The target is a nitroreductase from Actinomycetes. Its binding site centers on an N-terminal helix rich in aromatic side chains, together with the loop that follows and a neighboring helix.

Target sequence: MSELDRWTKMFNAFVGRLARAGISVTGARELETIGRKSGQPRTTPVNLMKVDGQPYLVAPRGQTDWVRNVRKNPEVKLRLGRRVETYTAVEVHGDAAVPVMRYYLKKWFWEVGAFFPEGVRAKSTDAEIAGIIPAHPVFKLQPSSPVE

We begin with a helical minibinder of 87 residues: MSLKEKIKKFARLMIEKPDEAADYVIEKAKDPEFIDLARSIYEAFLEFKEEYEDSDLSSEDYLNIFAEYLYERLPGEFEDFLEDFDD

The predicted pose of the binder on its target:
Amino acid sequence: MSELDRWTKMFNAFVGRLARAGISVTGARELETIGRKSGQPRTTPVNLMKVDGQPYLVAPRGQTDWVRNVRKNPEVKLRLGRRVETYTAVEVHGDAAVPVMRYYLKKWFWEVGAFFPEGVRAKSTDAEIAGIIPAHPVFKLQPSSPVE
Amino acid sequence: MSLKEKIKKFARLMIEKPDEAADYVIEKAKDPEFIDLARSIYEAFLEFKEEYEDSDLSSEDYLNIFAEYLYERLPGEFEDFLEDFDD
């Protein structure tokens, strides 16, 4: 085991201890969507990331329930403990999603790589990354306008 | 102790005694500002790891490099974060 491999294991233990205390440094949040059939709140864990200061979500498993909910009702909430932020989720398609997916693979492939059987990695070409976007939807999160 | 020395000491703690380093963060995380800093530390580690992925250096060499990554990126934020960080 290399010294850098040992460093990585110890750093992951640090991160893991934070996660067990409810502190996510990886960007993990509880995503609240509106159930597309029930109209009731639904929650799922997601990784919130920022690319050039803009927040995004990626769905590594593809068209899951939360993706379908967001497509029907784009208003979402992100929760970390008592901290709540409200956004409008806007799906990003095609080449515009490539930089976001590249960053996502760079940051989280170690955790979510099993959901990417296409063999595409952060170092893959733009065309290769663009090819997997339909299977792994990308959403930009825009601040919601205030509601009285 | 200088800010650079505090950052290096905290980086060493993260690698040698990760539970103790995490406990310091957990106490500080009552302030949301320090949750954002902890995320920046994570991102800095990933960048450091990617750049040095193929290297074969000593632990002390990696420590000096990673501490410099943190110092150059977030000096003001680390000053506040490590204010109470003792030897």

All structures and binding effects here, however plausible, are computed predictions rather than measurements. Each candidate is built from and compared with the reference, the best design so far. Substitutions are always in the binder.

Problem. Binder Ile26 rests against target Leu18, Ala21 and Ile23, and binder Phe48 against target Leu4 and Trp7. Would Ile26→Arg with Phe48→Ile be a gain or a loss for binding?

Solution. A large predicted loss. The candidate cannot be placed reliably, so its contacts are unknown. Putting a charge in a nonpolar patch and removing a ring beside target Trp7 could both hurt.

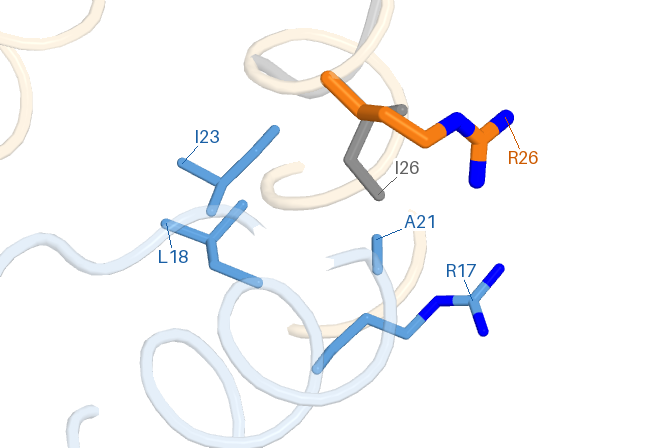
Ile26→Arg, laid onto the earlier pose near target Arg17, Leu18, Ala21 and Ile23, with the old side chain gray, the new one orange and target residues blue. Each close-up shows one of several predicted models, with close polar atoms joined by dashes; a bond that most other predictions lack is treated as absent in the text.

Problem. Binder Val25 touches target Phe14 and Leu18, binder Ala38 grazes target Val25, and binder Glu50 just reaches target Lys106 and Lys123. Does a candidate with Val25→Ala, Ala38→Leu and Glu50→Phe bind more tightly than the reference?

Solution. Yes, it is predicted to, and it becomes the reference. Ala25 keeps only target Phe14, Leu38 brushes the nearby nonpolar patch, and Phe50 lies against target Lys106, Ala122 and Lys123. A ring covering the lysines' hydrocarbon stems may help, though its share is not isolated.

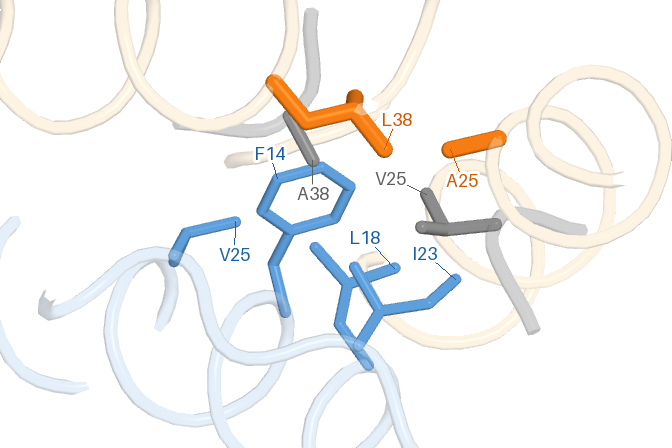
Val25→Ala and Ala38→Leu beside target Phe14, Leu18, Ile23 and Val25.

Problem. Binder Leu74 and Asp80 make no lasting target contact. Would Leu74→Phe with Asp80→Glu leave the binder binding any differently?

Solution. No, predicted binding is essentially unchanged, and the reference stays. Binder Phe10 now meets target Phe14, but neither new side chain engages the target, which probably explains the indifference.

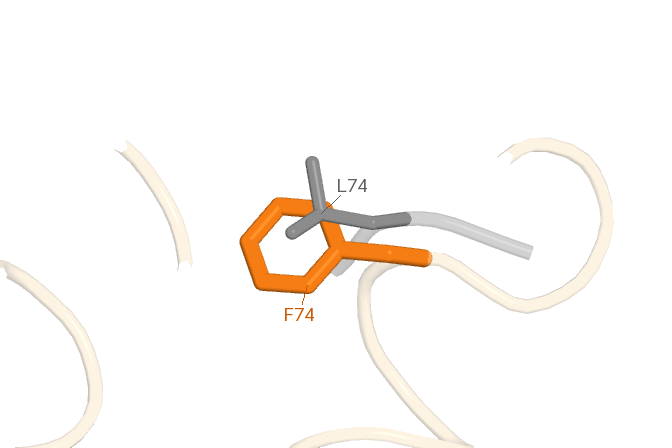
Leu74→Phe, with no target residue close enough to draw.

Problem. Binder Arg39 hydrogen-bonds to the target's Ser24 backbone, touches its Val25 and sits near its like-charged Arg29. Binder Glu47 pairs with target Lys106, while binder Glu51 has no steady partner. With Arg39→Glu, Glu47→Asp and Glu51→Asp, would the binder lose grip?

Solution. No, its modelled grip stays about the same, and the substitutions are set aside. Glu39 forms a salt bridge with target Arg29, as does binder Asp36 with target Arg29 and Arg83. Asp47 keeps target Lys106 and touches Tyr103, while Asp51 grazes that lysine. These attractive contacts leave the flat result unexplained.

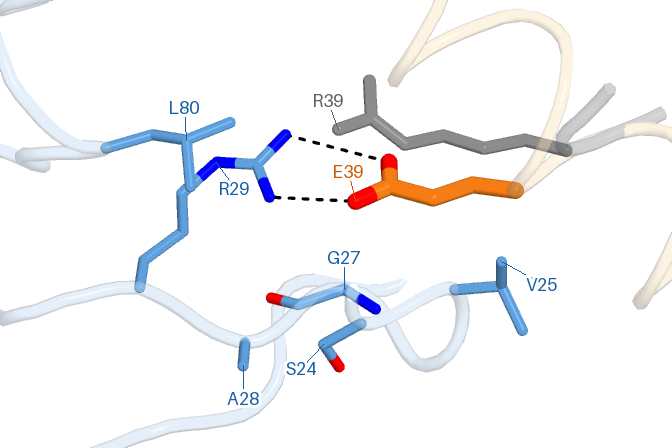
Arg39→Glu near target Ser24, Val25 and Arg29.

Problem. Binder Phe10 and Glu16 skim target Phe14 and Met10, respectively, and binder Phe50 covers target Lys106, Ala122 and Lys123. How does a candidate with Phe10→Ala, Glu16→Trp and Phe50→Ala stack up against the reference?

Solution. Behind it in predicted binding. Trp16 reaches target Trp7, but neither alanine holds a contact, and binder Met14 and Tyr42 leave target Phe11. Losing the Phe50 ring plausibly contributes.

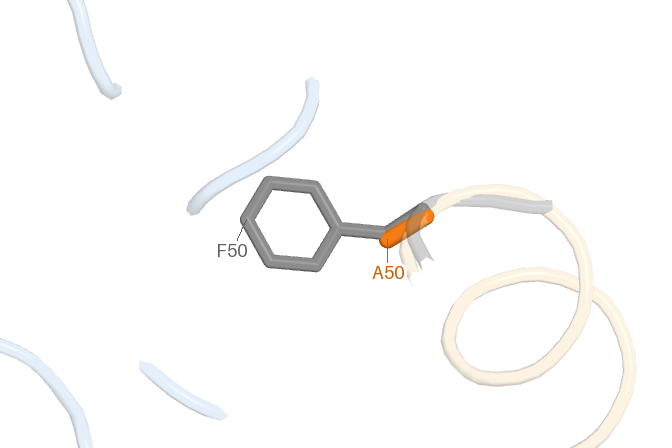
Phe50→Ala, with the old binder laid onto the new pose and no target residue close enough to draw.

Problem. Binder Arg39 still sits by target Ser24, Val25 and Arg29, binder Ser40 has no steady partner, and binder Glu43 pairs with target Lys107. Would Arg39→Glu, Ser40→Asp and Glu43→Asp be a gain or a loss?

Solution. A predicted gain, giving a new reference. Glu39 pairs with target Arg29 and hydrogen-bonds to the target's Gly27 backbone. Asp40 bridges to target Lys50, Asp43 keeps target Lys107, and binder Asp36 engages target Arg29 and Arg83. Acids appear to suit this basic surface. Since Arg39→Glu brought no net gain in its earlier combination, its companions probably matter.

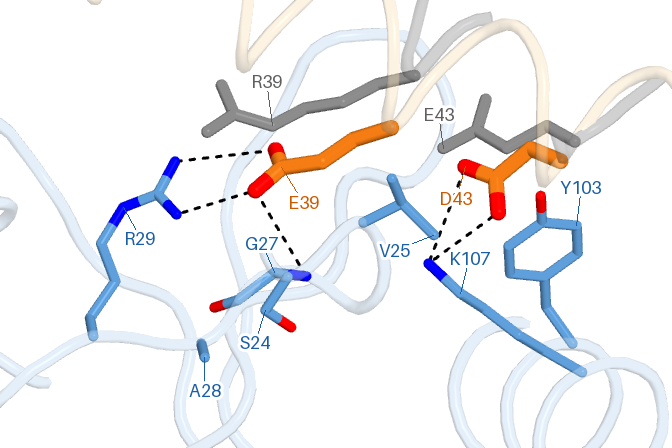
Arg39→Glu and Glu43→Asp with target Gly27, Arg29, Tyr103 and Lys107.

Problem. Binder Glu51 makes no lasting contact, whereas binder Tyr62 leans on target Glu3, Leu4 and Trp7. Does a candidate with Glu51→Asp and Tyr62→Ala bind more tightly?

Solution. Yes, computed binding is tighter, and both substitutions carry forward. Asp51 remains unengaged and Ala62 retains only target Trp7. Binder Glu47 settles against target Tyr103, while binder Asp40 loses its salt bridge. The contacts do not readily explain the gain.

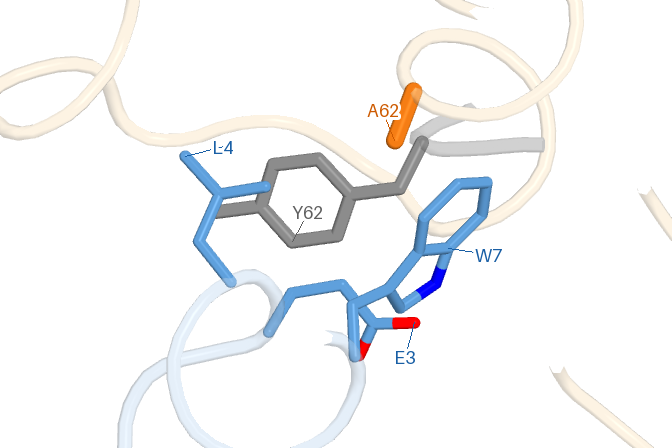
Tyr62→Ala beside target Glu3, Leu4 and Trp7.

Problem. Binder Glu47 touches and hydrogen-bonds to target Tyr103, and binder Asp87 has no steady contact. Would Glu47→Asp with Asp87→Gln make the binder bind any differently?

Solution. Yes, more strongly by prediction, and this becomes the reference. Asp47 keeps target Tyr103 and adds a salt bridge to target Lys106, while binder Asp40 regains target Lys50. Gln87 stays off the interface, so the shorter acid is the likelier cause, although it gave no net gain in an earlier setting.

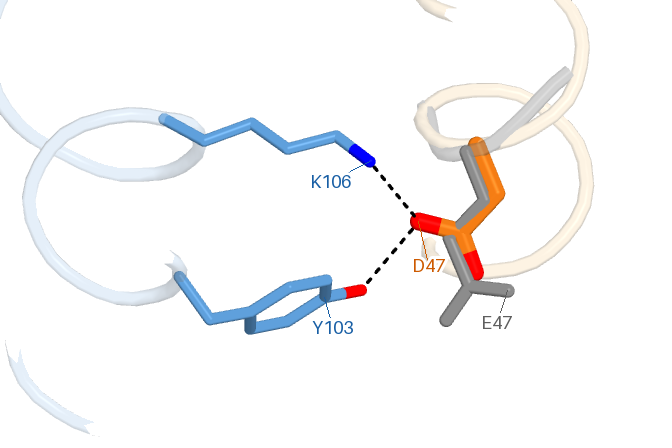
Glu47→Asp with target Tyr103 and Lys106.

Problem. Binder Asp19 touches target Arg17, binder Asp43 pairs with target Lys107, and binder Phe45 nestles among target Trp7, Thr8 and Phe11. Would Asp19→Ala, Asp43→Gly and Phe45→Thr cost the binder its grip?

Solution. Yes, its predicted grip loosens greatly. Ala19 still meets target Arg17, Gly43 trades the salt bridge for a backbone hydrogen bond to target Tyr103, and Thr45 loses target Thr8. Binder Asp47 also leaves that tyrosine. Lost charge pairing and lost aromatic bulk are both plausible causes.

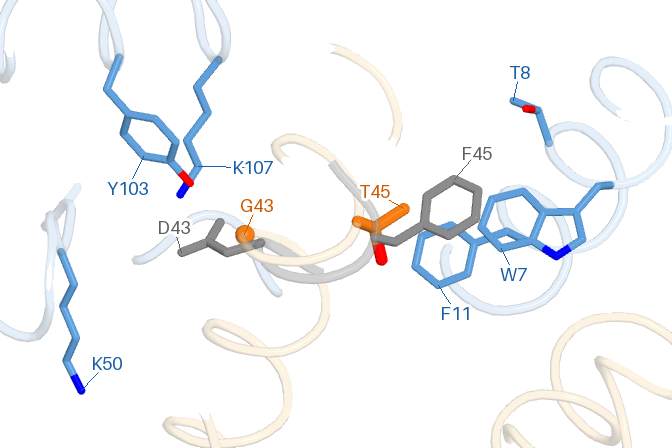
Phe45→Thr and Asp43→Gly with target Trp7, Thr8, Phe11, Tyr103 and Lys107.

Problem. Binder Asp43 bridges to target Lys107, and binder Leu63 lies on target Trp7. How does Asp43→Leu with Leu63→Val stack up against the reference?

Solution. Far behind it in modelled binding. Leu43 touches target Tyr103 and Lys107 but cannot answer the lysine's charge, a likely cost. Val63 still reaches target Trp7, though it may cover the ring less well.

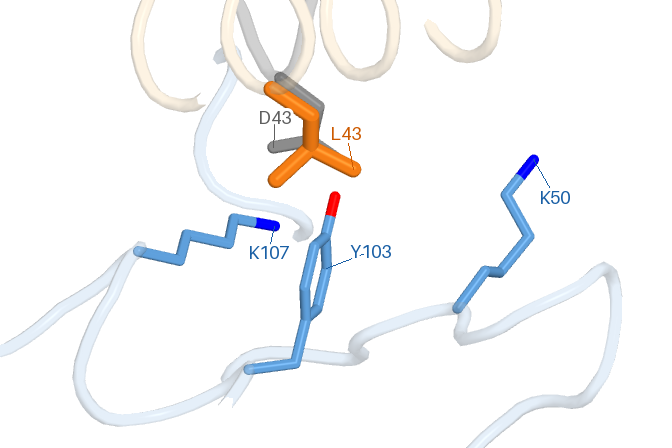
Asp43→Leu near target Lys50, Tyr103 and Lys107.

Problem. Take the same binder residues, facing target Lys107 and Trp7. Would Asp43→Gln with Leu63→Val be a gain or a loss?

Solution. A large predicted loss. Gln43 hydrogen-bonds to target Tyr103 and touches target Lys107, while Val63 keeps target Trp7. Polarity seems a poor replacement for charge, but this candidate and the previous one share Leu63→Val, so the valine could also be responsible.

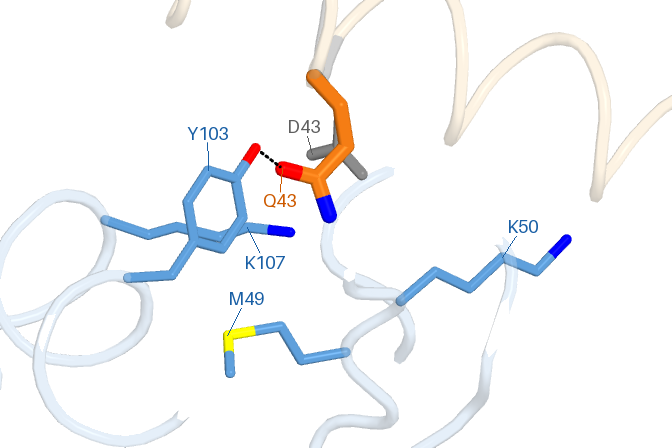
Asp43→Gln near target Met49, Lys50, Tyr103 and Lys107.

Problem. Binder Glu39 engages target Val25, Gly27 and Arg29, and binder Leu57 grazes target Glu3. Does a candidate with Glu39→Pro and Leu57→Phe bind more tightly?

Solution. No, binding is expected to be far weaker. Phe57 rests on target Glu3, but Pro39 keeps only target Val25, and binder Pro32, Ile35 and Asp36 all lose contacts. Proline lacks both the charge and a backbone amide hydrogen, so it probably disturbs this stretch of helix as well as removing the salt bridge.

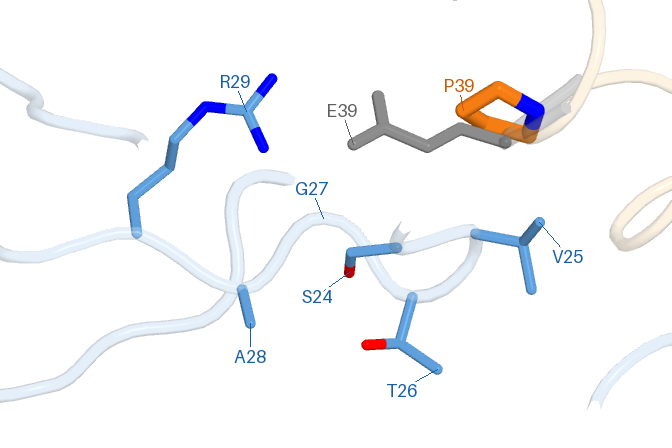
Glu39→Pro beside the target segment from Ser24 to Arg29.

Problem. Binder Ile15 touches target Trp7, binder Asp47 holds target Tyr103 and Lys106, and binder Phe50 covers target Lys106, Ala122 and Lys123. Would Ile15→Tyr, Asp47→Glu and Phe50→Glu leave the binder binding any differently?

Solution. Yes, much more weakly by prediction. Tyr15 hydrogen-bonds to target Glu3 and meets target Arg6, Trp7 and Met10. Glu47 scarcely reaches target Tyr103, and Glu50 pairs with target Lys106 but gives up the rest of that patch. The losses at binder positions 47 and 50 may outweigh the additions.

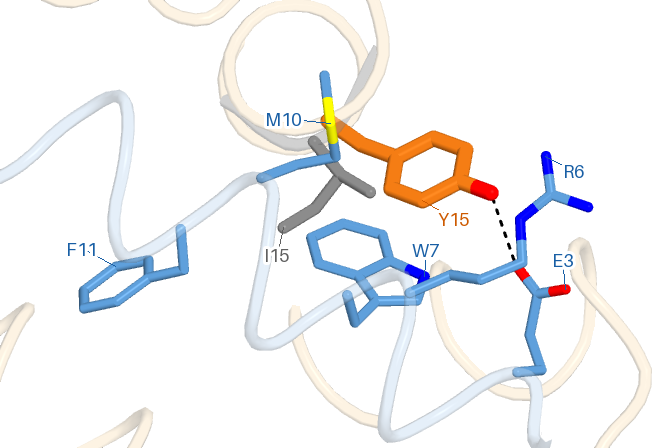
Ile15→Tyr among target Glu3, Arg6, Trp7, Met10 and Phe11.

Problem. Binder Glu39 bonds to target Gly27 and Arg29, while binder Phe50 sits on target Lys106, Ala122 and Lys123. With Glu39→Arg and Phe50→Glu, would the binder lose grip?

Solution. Yes, its computed grip loosens sharply. Arg39 recovers the hydrogen bond to target Ser24 but puts positive charge beside target Arg29. Glu50 touches only target Lys106, and binder Asp40 and Asp47 lose target Lys50 and Tyr103, respectively. Repulsion and reduced packing may act together.

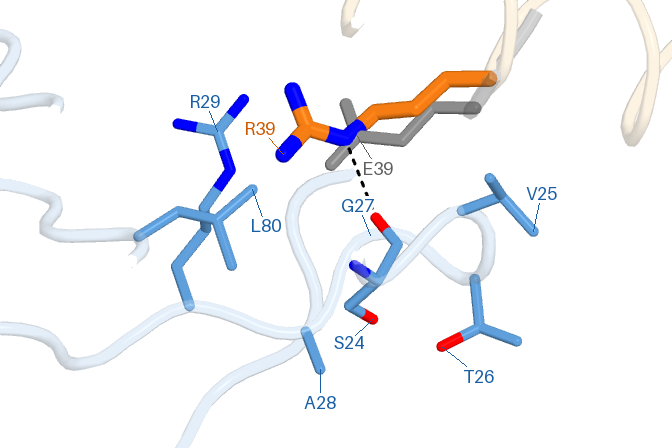
Glu39→Arg near target Ser24, Val25, Gly27 and Arg29.

Problem. Binder Phe50 lies against target Lys106, Ala122 and Lys123, binder Leu57 skims target Glu3, and binder Glu83 has no steady partner. How does a candidate with Phe50→Glu, Leu57→Gly and Glu83→Lys compare with the reference?

Solution. Far behind it in predicted binding. Glu50 forms a salt bridge with target Lys106, while Gly57 and Lys83 hold no contact. Every candidate that removes Phe50 fares worse, suggesting that this patch prefers a ring to an acid, although that change is never made alone.

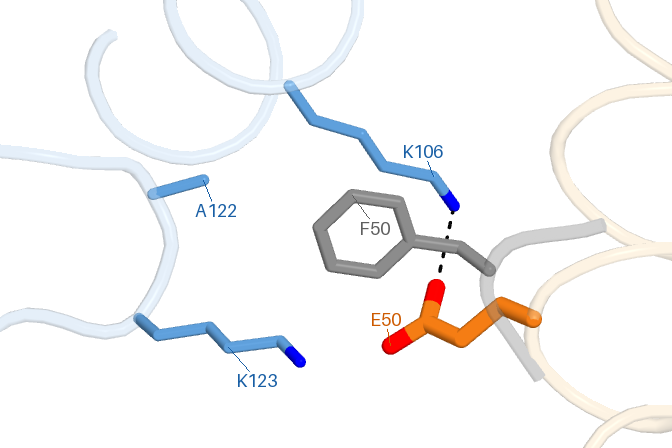
Phe50→Glu with target Lys106, Ala122 and Lys123.

Problem. Binder Tyr42 spans target Phe11, Val15, Val25 and Lys107, and binder Phe66 presses on target Trp7. Would Tyr42→Thr with Phe66→Gly be a gain or a loss?

Solution. A predicted loss. Thr42 reaches only target Phe11, Gly66 hardly meets target Trp7, and binder Ser59 loses its hydrogen bond to target Arg6. The small replacements probably leave nonpolar surface uncovered.

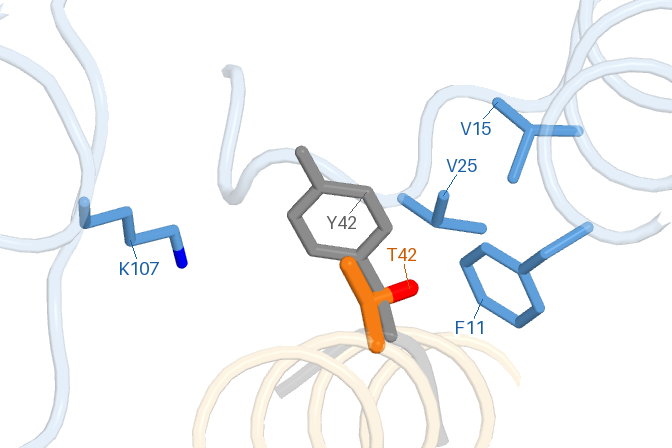
Tyr42→Thr among target Phe11, Val15, Val25 and Lys107.

Problem. Binder Met14 touches target Phe11 and Phe14, and binder Phe45 touches target Trp7, Thr8 and Phe11. Does a candidate with Met14→Ile and Phe45→Tyr bind more tightly?

Solution. No, modelled binding is weaker. Ile14 keeps the same partners, and Tyr45 hydrogen-bonds to target Thr8 while staying on the aromatic rings. Binder Pro32 and Glu39, however, lose hydrogen bonds. Burying a hydroxyl or placing a β-branched residue in the helix may shift the fit.

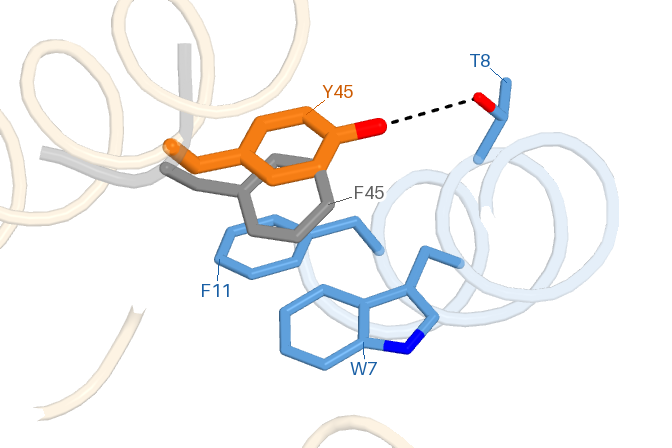
Phe45→Tyr beside target Trp7, Thr8 and Phe11.

The best design overall carries Val25→Ala, Ala38→Leu, Arg39→Glu, Ser40→Asp, Glu43→Asp, Glu47→Asp, Glu50→Phe, Glu51→Asp, Tyr62→Ala and Asp87→Gln, and is predicted to bind far better than the start.

Final sequence: MSLKEKIKKFARLMIEKPDEAADYAIEKAKDPEFIDLLEDIYDAFLDFKFDYEDSDLSSEDALNIFAEYLYERLPGEFEDFLEDFDQ

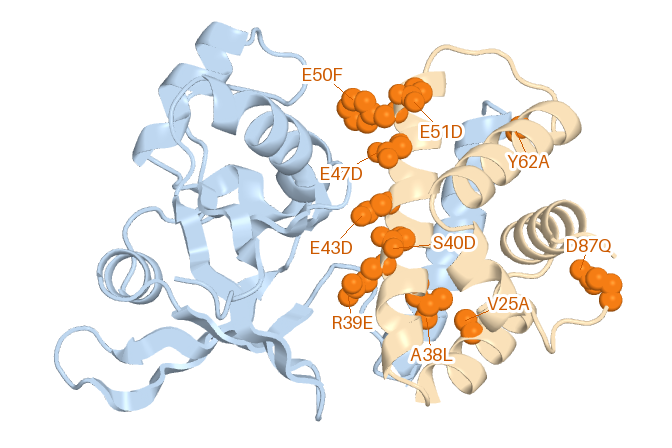
The final complex, with the target pale blue, the binder pale orange and side chains that differ from the start as orange spheres.

What, then, does this target want? The predictions favor a nonpolar face over its first helix and the following loop. Binder Met14, Ile15, Ile26, Tyr42, Phe45, Phe48, Leu63 and Phe66 supply much of it, covering target Trp7, Phe11, Phe14 and Leu18, while alanine suffices at binder positions 25 and 62.

Beside that face they favor an acidic edge: binder Asp36, Glu39, Asp40, Asp43 and Asp47 opposite target Arg83, Arg29, Lys50, Lys107 and Lys106. Binder position 50 appears to be the exception, doing best with phenylalanine even among lysines.

With the caution that these substitutions come in groups, the predictions argue against arginine at binder position 26, arginine or proline at 39, a neutral residue at 43, and stripping the rings from 42, 45, 48, 50 or 66.